The starting design is a nanobody (VHH) directed at a transposon-transfer assisting protein from Eubacteriaceae, possibly one domain of it. All structures, gains, losses and neutral effects described here are computed, not measured.

Target sequence: MDLSTEEKQILNTLFKDIKGTTRNEMLCMLYAAKPANDGTVDSQAIIGSINGLILKIFHAEQPEMEAVFAQIPFQFED

Starting design: QVQLQESGGGLVQAGGSLRLSCAASEHISNLFGNGWFRQAPGKEREFVAAINWDGTETYYADSVKGRFTISRDNAKRTQYLQMSSLKPEDTAVYYCAAVPIVRSGGSVSYKRYWGQGTQVTVSS

The two are predicted to dock like this:
Amino acid sequence: MDLSTEEKQILNTLFKDIKGTTRNEMLCMLYAAKPANDGTVDSQAIIGSINGLILKIFHAEQPEMEAVFAQIPFQFED
Amino acid sequence: QVQLQESGGGLVQAGGSLRLSCAASEHISNLFGNGWFRQAPGKEREFVAAINWDGTETYYADSVKGRFTISRDNAKRTQYLQMSSLKPEDTAVYYCAAVPIVRSGGSVSYKRYWGQGTQVTVSS
């Protein structure tokens, strides 16, 4: 699964402290995490990134899903 | 800055009900990524329920679906977890959380807030 830096940051925030999350539960938390579209470019961009994650997780094969969850928290070189 | 305070935990018999509350301080008015999590002794924290920013969409872990109901009152900056048909395996410390995931100036800016937890104990 190819993930952007922003998508990896979102996954870390939502899932780094929890275990036993199913695909359906991951989707639930992503849907709930979407902010209001307040008309700004920033709100629309974060909504777009969350929607992109939802689509990738919804379509992923089960072994791919397990591999993604096992990588959380993703590491960054900054 | 932002503080979350849970209340409403306690001891209850199996089949019983409890209502948990989570009050937020003034800096988390939009409470994105709101939800409840739980942690039993010696286990990792797990997802229980989530609710979107305006309260129109609710989501549940498979283990609690049909038994628990999450809601929110934005005017009071409070979210609730109504627990029904409680089982001994629901015994845990319950945490509310708020995860405002936002983008600002081309980068993701987010800060996770956890409450202190409230103990729920379900006896058989």

Residues are numbered sequentially along each chain, not by an antibody scheme. The binder's framework residues F37 and F47 cover a patch around target M29, while W53 and Y59 of CDR2 lie along the target stretch from C28 to A36. CDR3 rests against target I10, T13, L14 and I46, and its arginines reach nearby acidic residues. This design is the first reference, the best so far, on which variants are built and against which they are compared.

## Variant 1: L31M+N52Y

In CDR1, L31 has no stable target contact; in CDR2, N52 grazes target A32. Here L31M+N52Y raises predicted binding and becomes the reference. Y52 lies against target K34, while M31 only brushes target P35. The larger ring plausibly adds packing, although the mutations are not separated and CDR3 contacts also shift.

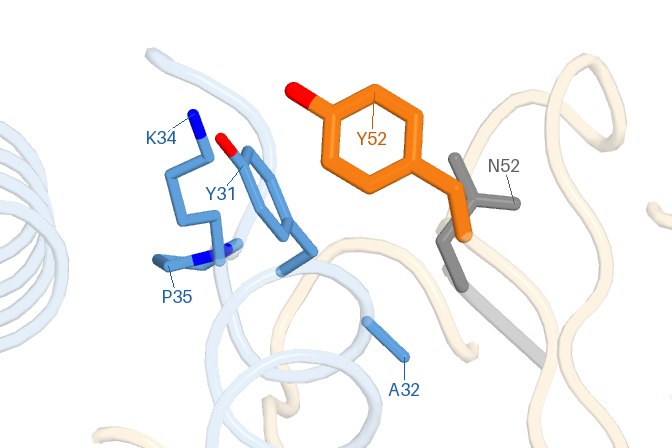
N52Y beside target A32 and K34, with the old side chain gray, the new one orange and target residues blue. The close-ups each come from a single predicted structure, whose polar contacts are dashed; the discussion ignores those that don't recur across predictions.

## Variant 2: F32Y+I101K

F32 (CDR1) and I101 (CDR3) both contact target P35 and I46, and I101 also meets target S43. F32Y+I101K seems to leave predicted affinity about intact, and the reference stays. Y32 lies along target A33 to P35, and K101 forms a salt bridge with target D38, which may offset the lost hydrophobic packing.

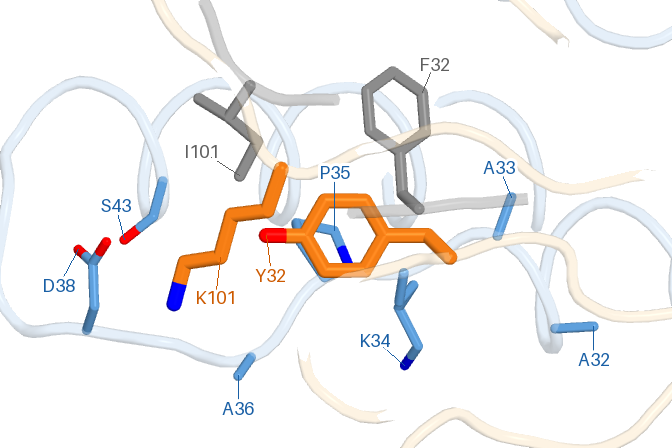
F32Y+I101K near target K34, P35 and D38.

## Variant 3: S29D+R103K

S29 (CDR1) makes no lasting contact, whereas R103 (CDR3) forms a salt bridge with target D42. Against the reference, this variant is predicted to bind more weakly. D29 remains unengaged, and K103 touches target D42 without the bridge, suggesting that charge alone cannot replace arginine's reach and geometry.

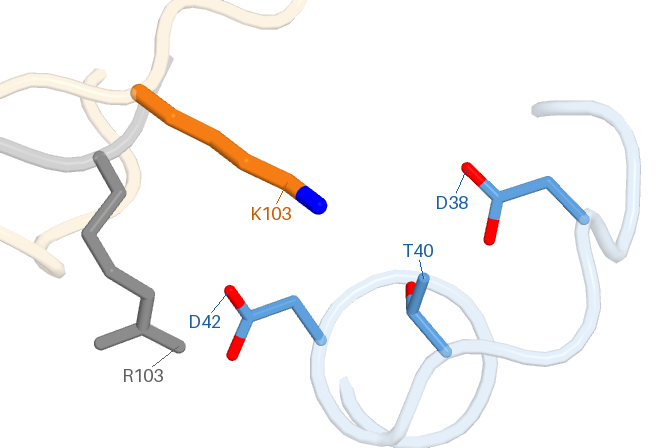
R103K near target D38, T40 and D42.

## Variant 4: F32Y+G33A

In CDR1, F32 rests on target P35 and I46, and G33 shares a backbone hydrogen bond with target A33. F32Y+G33A is unfavorable for modelled binding. Neither new residue holds a stable contact. Since F32Y is tolerated alongside I101K, the alanine or this particular pairing may displace the loop.

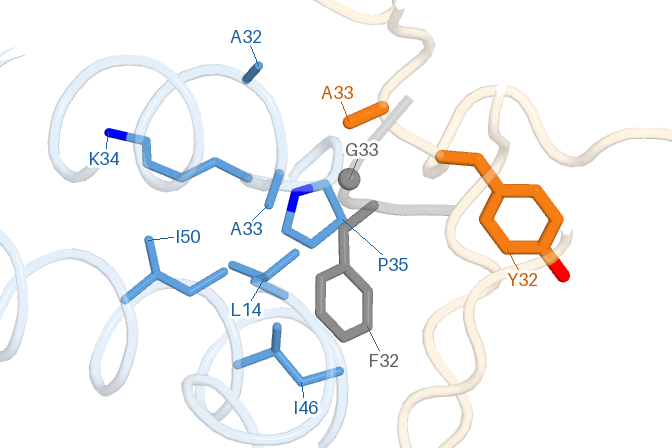
F32Y+G33A near target A33, P35 and I46.

## Variant 5: Y52N+V108T

Binder Y52 contacts target K34, and V108 (CDR3) contacts target D42. With Y52N+V108T introduced, computed affinity falls. N52 only skims target A32, T108 hydrogen-bonds to target E6, and the salt bridge of binder R103 moves from target D42 to E6. Either the missing ring or the CDR3 rearrangement could be responsible.

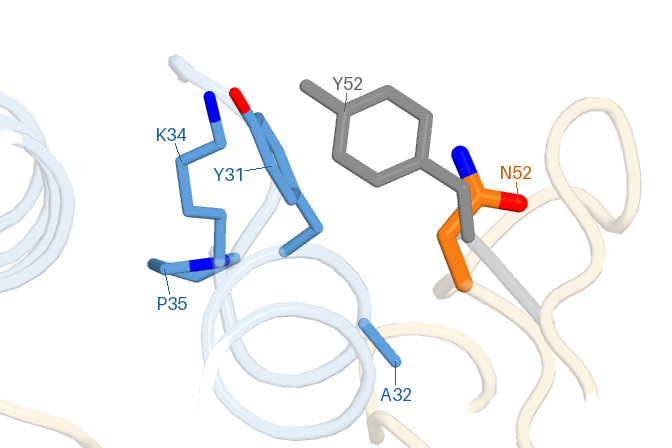
Y52N near target A32 and K34.

## Variant 6: S29Q+G33L

Binder S29 has no steady partner, and G33 bonds to the backbone of target A33. S29Q+G33L behaves in the model as roughly equivalent to the reference, which is retained. Q29 stays free, while L33 trades the backbone bond for contact with target L14, a hydrophobic pairing that may compensate.

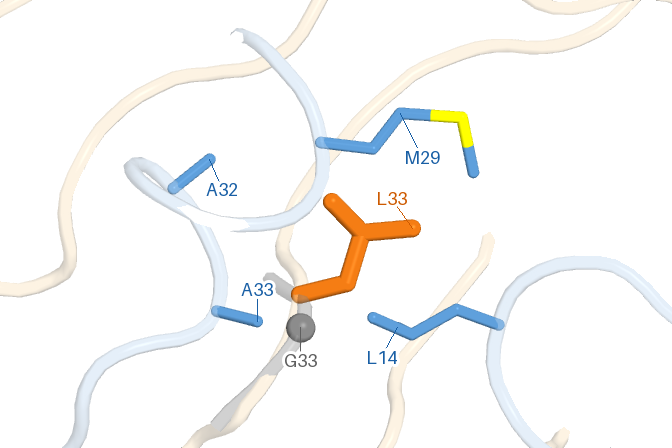
G33L near target L14, M29 and A33.

## Variant 7: Y52F+R112G

Binder Y52 lies on target K34, while R112 (CDR3) presses against target L14 and hydrogen-bonds to its backbone. Here Y52F+R112G sharply lowers predicted binding. F52 preserves the ring's contact, but G112 holds none. Losing the arginine is the likelier cause, as glycine removes an anchor and adds flexibility.

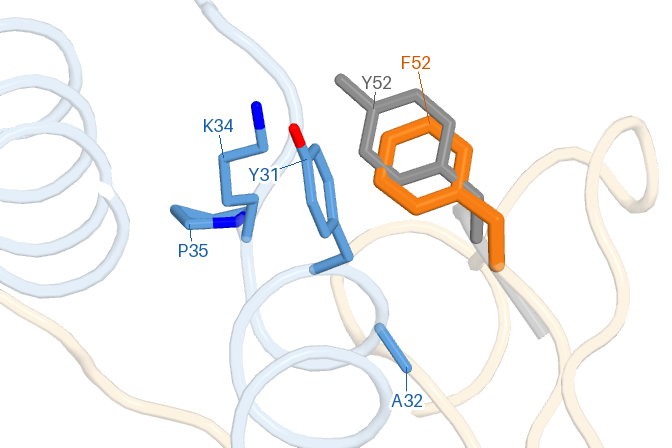
Y52F near target K34 and P35.

## Variant 8: S29G+G33R

Of these CDR1 residues, only G33 engages the target, through the backbone of A33. S29G+G33R seems to diminish predicted affinity. G29 finds no partner, while R33 touches target A33 and hydrogen-bonds to its backbone. The contacts do not clearly explain the loss, and bulk alone is unlikely to, given the tolerated leucine.

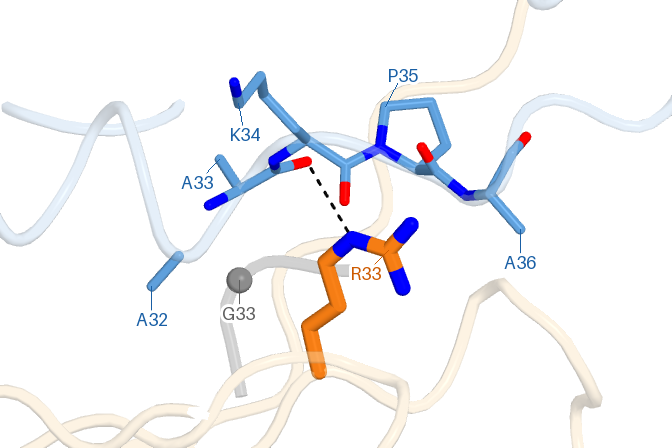
G33R near target A32 to A36, with the old binder laid onto the new pose.

## Variant 9: F32I+R112H

Binder F32 contacts target P35 and I46, and R112 holds target L14. Relative to the reference, this variant is expected to bind far more weakly. I32 meets target A33 and P35, while H112 touches target K16 and bonds to the backbone of target T13. Release of L14 may contribute, as may the missing aromatic ring.

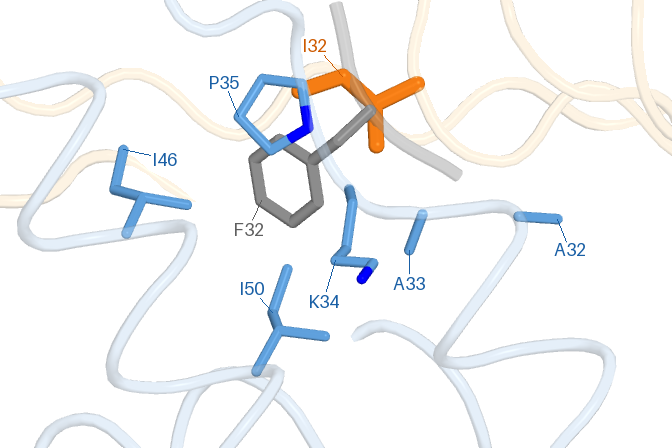
F32I near target A33, P35 and I46.

## Variant 10: F32Q+R112W

The same binder residues change: F32, on target P35 and I46, and R112, on target L14. F32Q+R112W is unfavorable for predicted binding. Q32 contacts target A33 and P35. W112 covers target L14 and I18 but bonds to the backbone of target T13, so hydrophobic coverage may not fully replace arginine's backbone bond to L14.

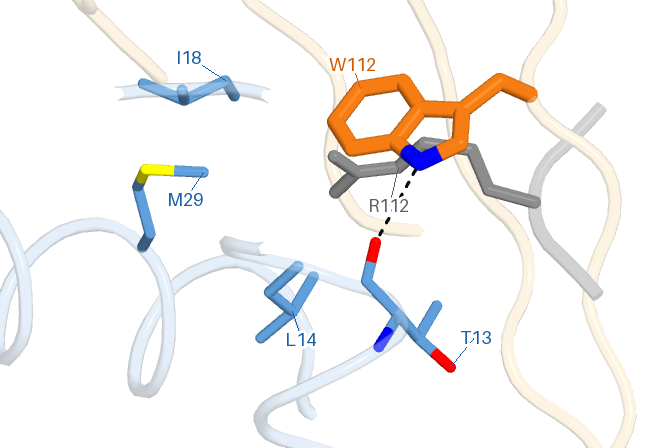
R112W near target T13, L14 and I18.

## Variant 11: R103N+Y110R

In CDR3, R103 pairs with target D42, while Y110 hydrogen-bonds to target E6 and lies across target Q9 and I10. With R103N+Y110R introduced, modelled affinity falls. N103 scarcely reaches D42, and R110 retains only Q9. Losing the charge pair and the ring's helix packing could each be costly.

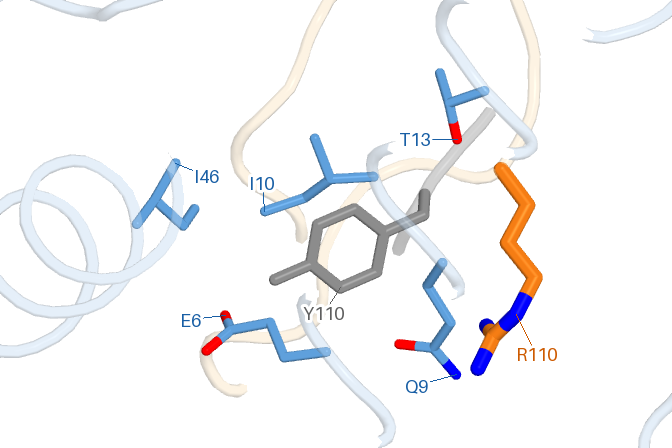
Y110R near target E6, Q9 and I10.

## Variant 12: W53M+Y110E

W53 (CDR2) covers target P35 and A36, and binder Y110 engages target E6, Q9 and I10. W53M+Y110E is predicted to behave as a compromised binder. M53 keeps both partners, but E110 only grazes target T13, and binder R112 releases target L14. Glutamate probably suits this helix face poorly, lacking a ring and sharing the charge of target E6.

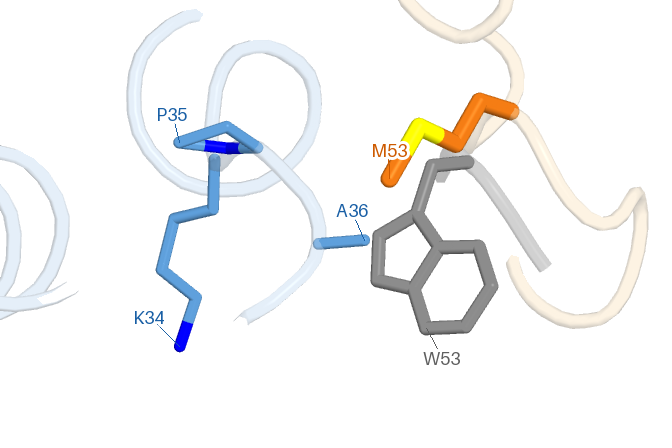
W53M near target P35 and A36.

## Variant 13: Y110E+R112T

Binder Y110 and R112 grip the target helix, the former at E6, Q9 and I10 and the latter at L14. Here Y110E+R112T lowers computed binding. E110 makes only glancing contacts, while T112 hydrogen-bonds to target K16 and the backbone of target T13. These polar contacts apparently do not repay the lost packing.

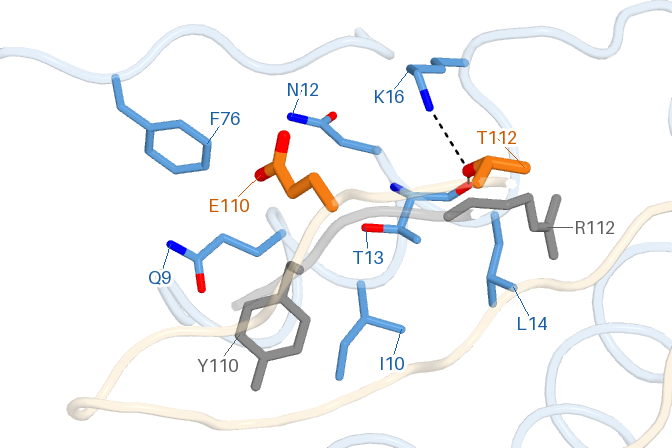
Y110E+R112T near target Q9, T13, L14 and K16.

## Variant 14: Y52N+I101V

Binder Y52 meets target K34, and I101 sits among target P35, S43 and I46. Y52N+I101V seems to diminish modelled affinity. N52 just brushes target A32, and V101 retains only I46. Both side chains shrink, so reduced packing at either site is a plausible cause.

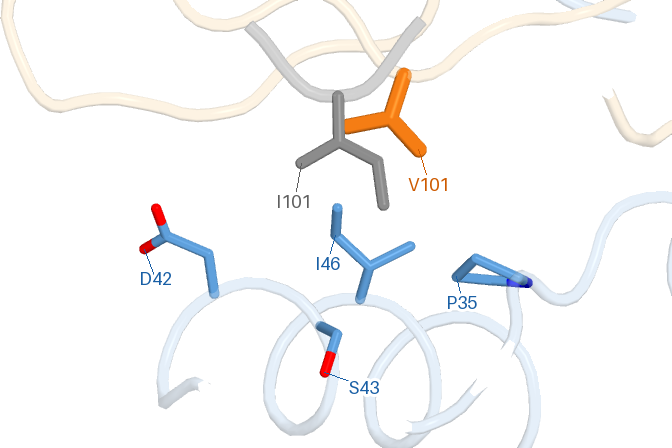
I101V near target P35, S43 and I46.

## Variant 15: G33A+V108Y

Binder G33 bonds to the backbone of target A33, and V108 touches target D42. Compared with the reference, the variant is predicted to bind less tightly. The new alanine touches target A33 without that bond, and Y108 rests on target I46. Binder R112 also loses its backbone bond to target L14, so the added packing may not outweigh the lost hydrogen bonding.

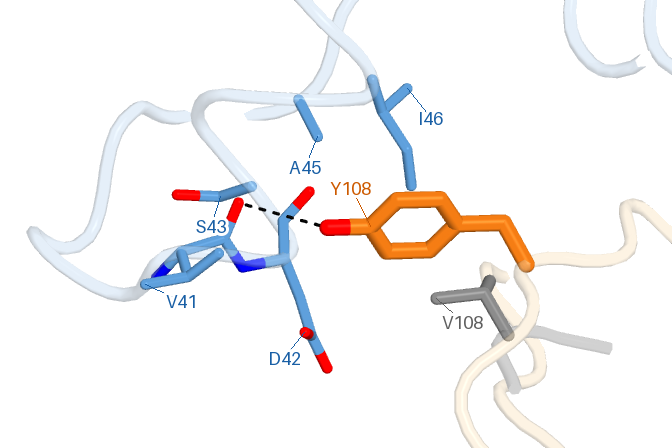
V108Y near target D42 and I46.

## Variant 16: N34Y+Y59R

N34 (CDR1) lightly touches target A32, while Y59 (CDR2) spans target C28, Y31 and A32. N34Y+Y59R is strongly unfavorable for predicted binding. Y34 has no stable contact, and R59 keeps C28 and Y31 but loses A32. A charge may fit this largely nonpolar patch poorly, although the bulk of Y34 could also disturb the binder.

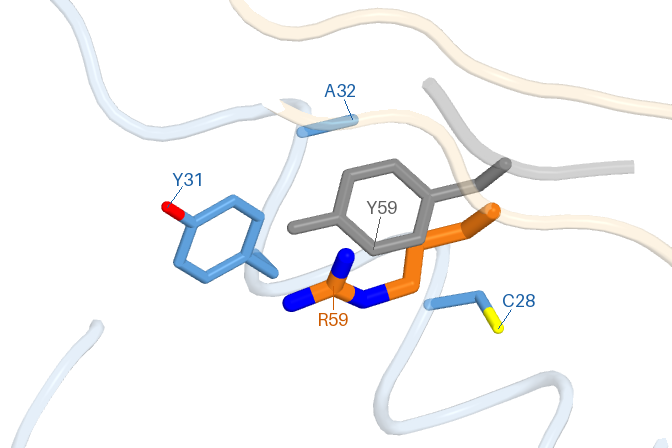
Y59R near target C28, Y31 and A32.

## Variant 17: I51F+R112T

I51 (CDR2) skims target A32, and binder R112 anchors on target L14. With I51F+R112T introduced, expected affinity falls steeply. F51 remains marginal, and T112 only grazes target T13. The lost anchor again offers an explanation, possibly compounded by strain from the larger F51.

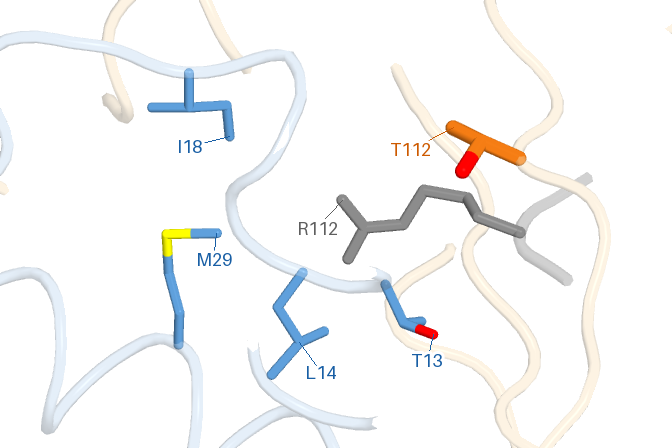
R112T near target T13, L14 and I18.

## Variant 18: A50F+Y52I

In CDR2, A50 just reaches target A32, and Y52 rests on target K34. A50F+Y52I behaves in the model as a severely compromised binder. No reliable bound arrangement emerges, so new contacts cannot be assigned. Crowding by the much larger F50 is possible but speculative.

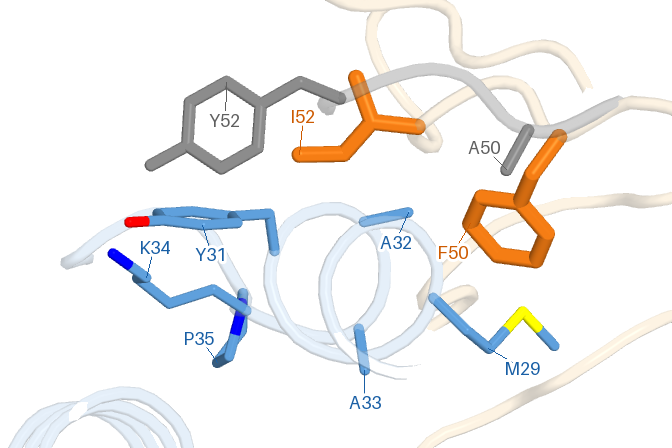
A50F+Y52I with target M29, A32 and K34.

## Variant 19: Y52E+I101L

Binder Y52 contacts target K34, and I101 contacts target P35, S43 and I46. Here Y52E+I101L raises predicted binding and becomes the reference. E52 only brushes target Y31 and A32, L101 keeps S43 and I46, and binder F32 takes up K34. Leucine may fit the helix better, and glutamate may benefit from the nearby lysine's charge, but no salt bridge appears there and neither mutation is tested alone.

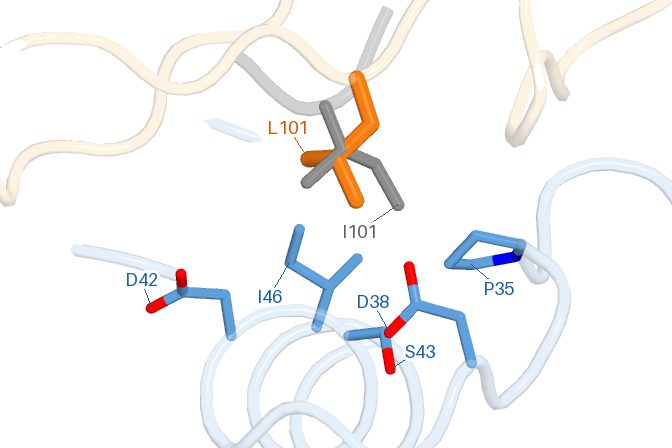
I101L near target P35, S43 and I46.

## The final design

The best design overall is variant 19, which carries L31M+N52E+I101L relative to the start. It is predicted to bind far better than the starting design, and its interface is modelled with confidence.

Final sequence: QVQLQESGGGLVQAGGSLRLSCAASEHISNMFGNGWFRQAPGKEREFVAAIEWDGTETYYADSVKGRFTISRDNAKRTQYLQMSSLKPEDTAVYYCAAVPLVRSGGSVSYKRYWGQGTQVTVSS

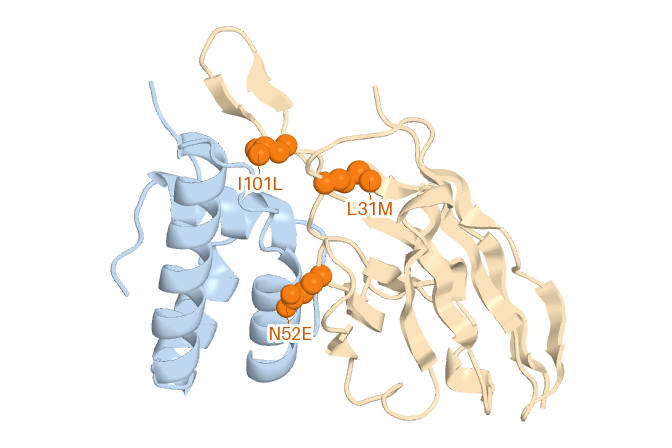
The final complex, with the target pale blue, the binder pale orange and side chains that differ from the start as orange spheres.

## What the target wants from a binder

The predictions favor a CDR3 that holds both helical and acidic surfaces: R112 against the side chain and backbone of target L14, aromatic Y110 across target Q9, I10, T13 and I46, and R103 paired with target D38 and D42. Every variant replacing one of these residues fares worse, though always with a second mutation present. Leucine at binder position 101, on target S43 and I46, is favored together with glutamate at 52, so a ring at 52 is not required.

Elsewhere the modelled interface is largely aromatic. Binder F32 and W53 cover the target loop around P35, Y59 lies on target C28, Y31 and A32, and the unvaried framework residues F37, F47 and W114 cover the region of target I18 and M29. Binder N30 adds hydrogen bonds to target A36 and D38.

The predictions argue against replacing binder R103 or R112, placing a charge at binder position 59 or 110, introducing alanine or arginine at 33, or combining a bulky residue at 50 with isoleucine at 52.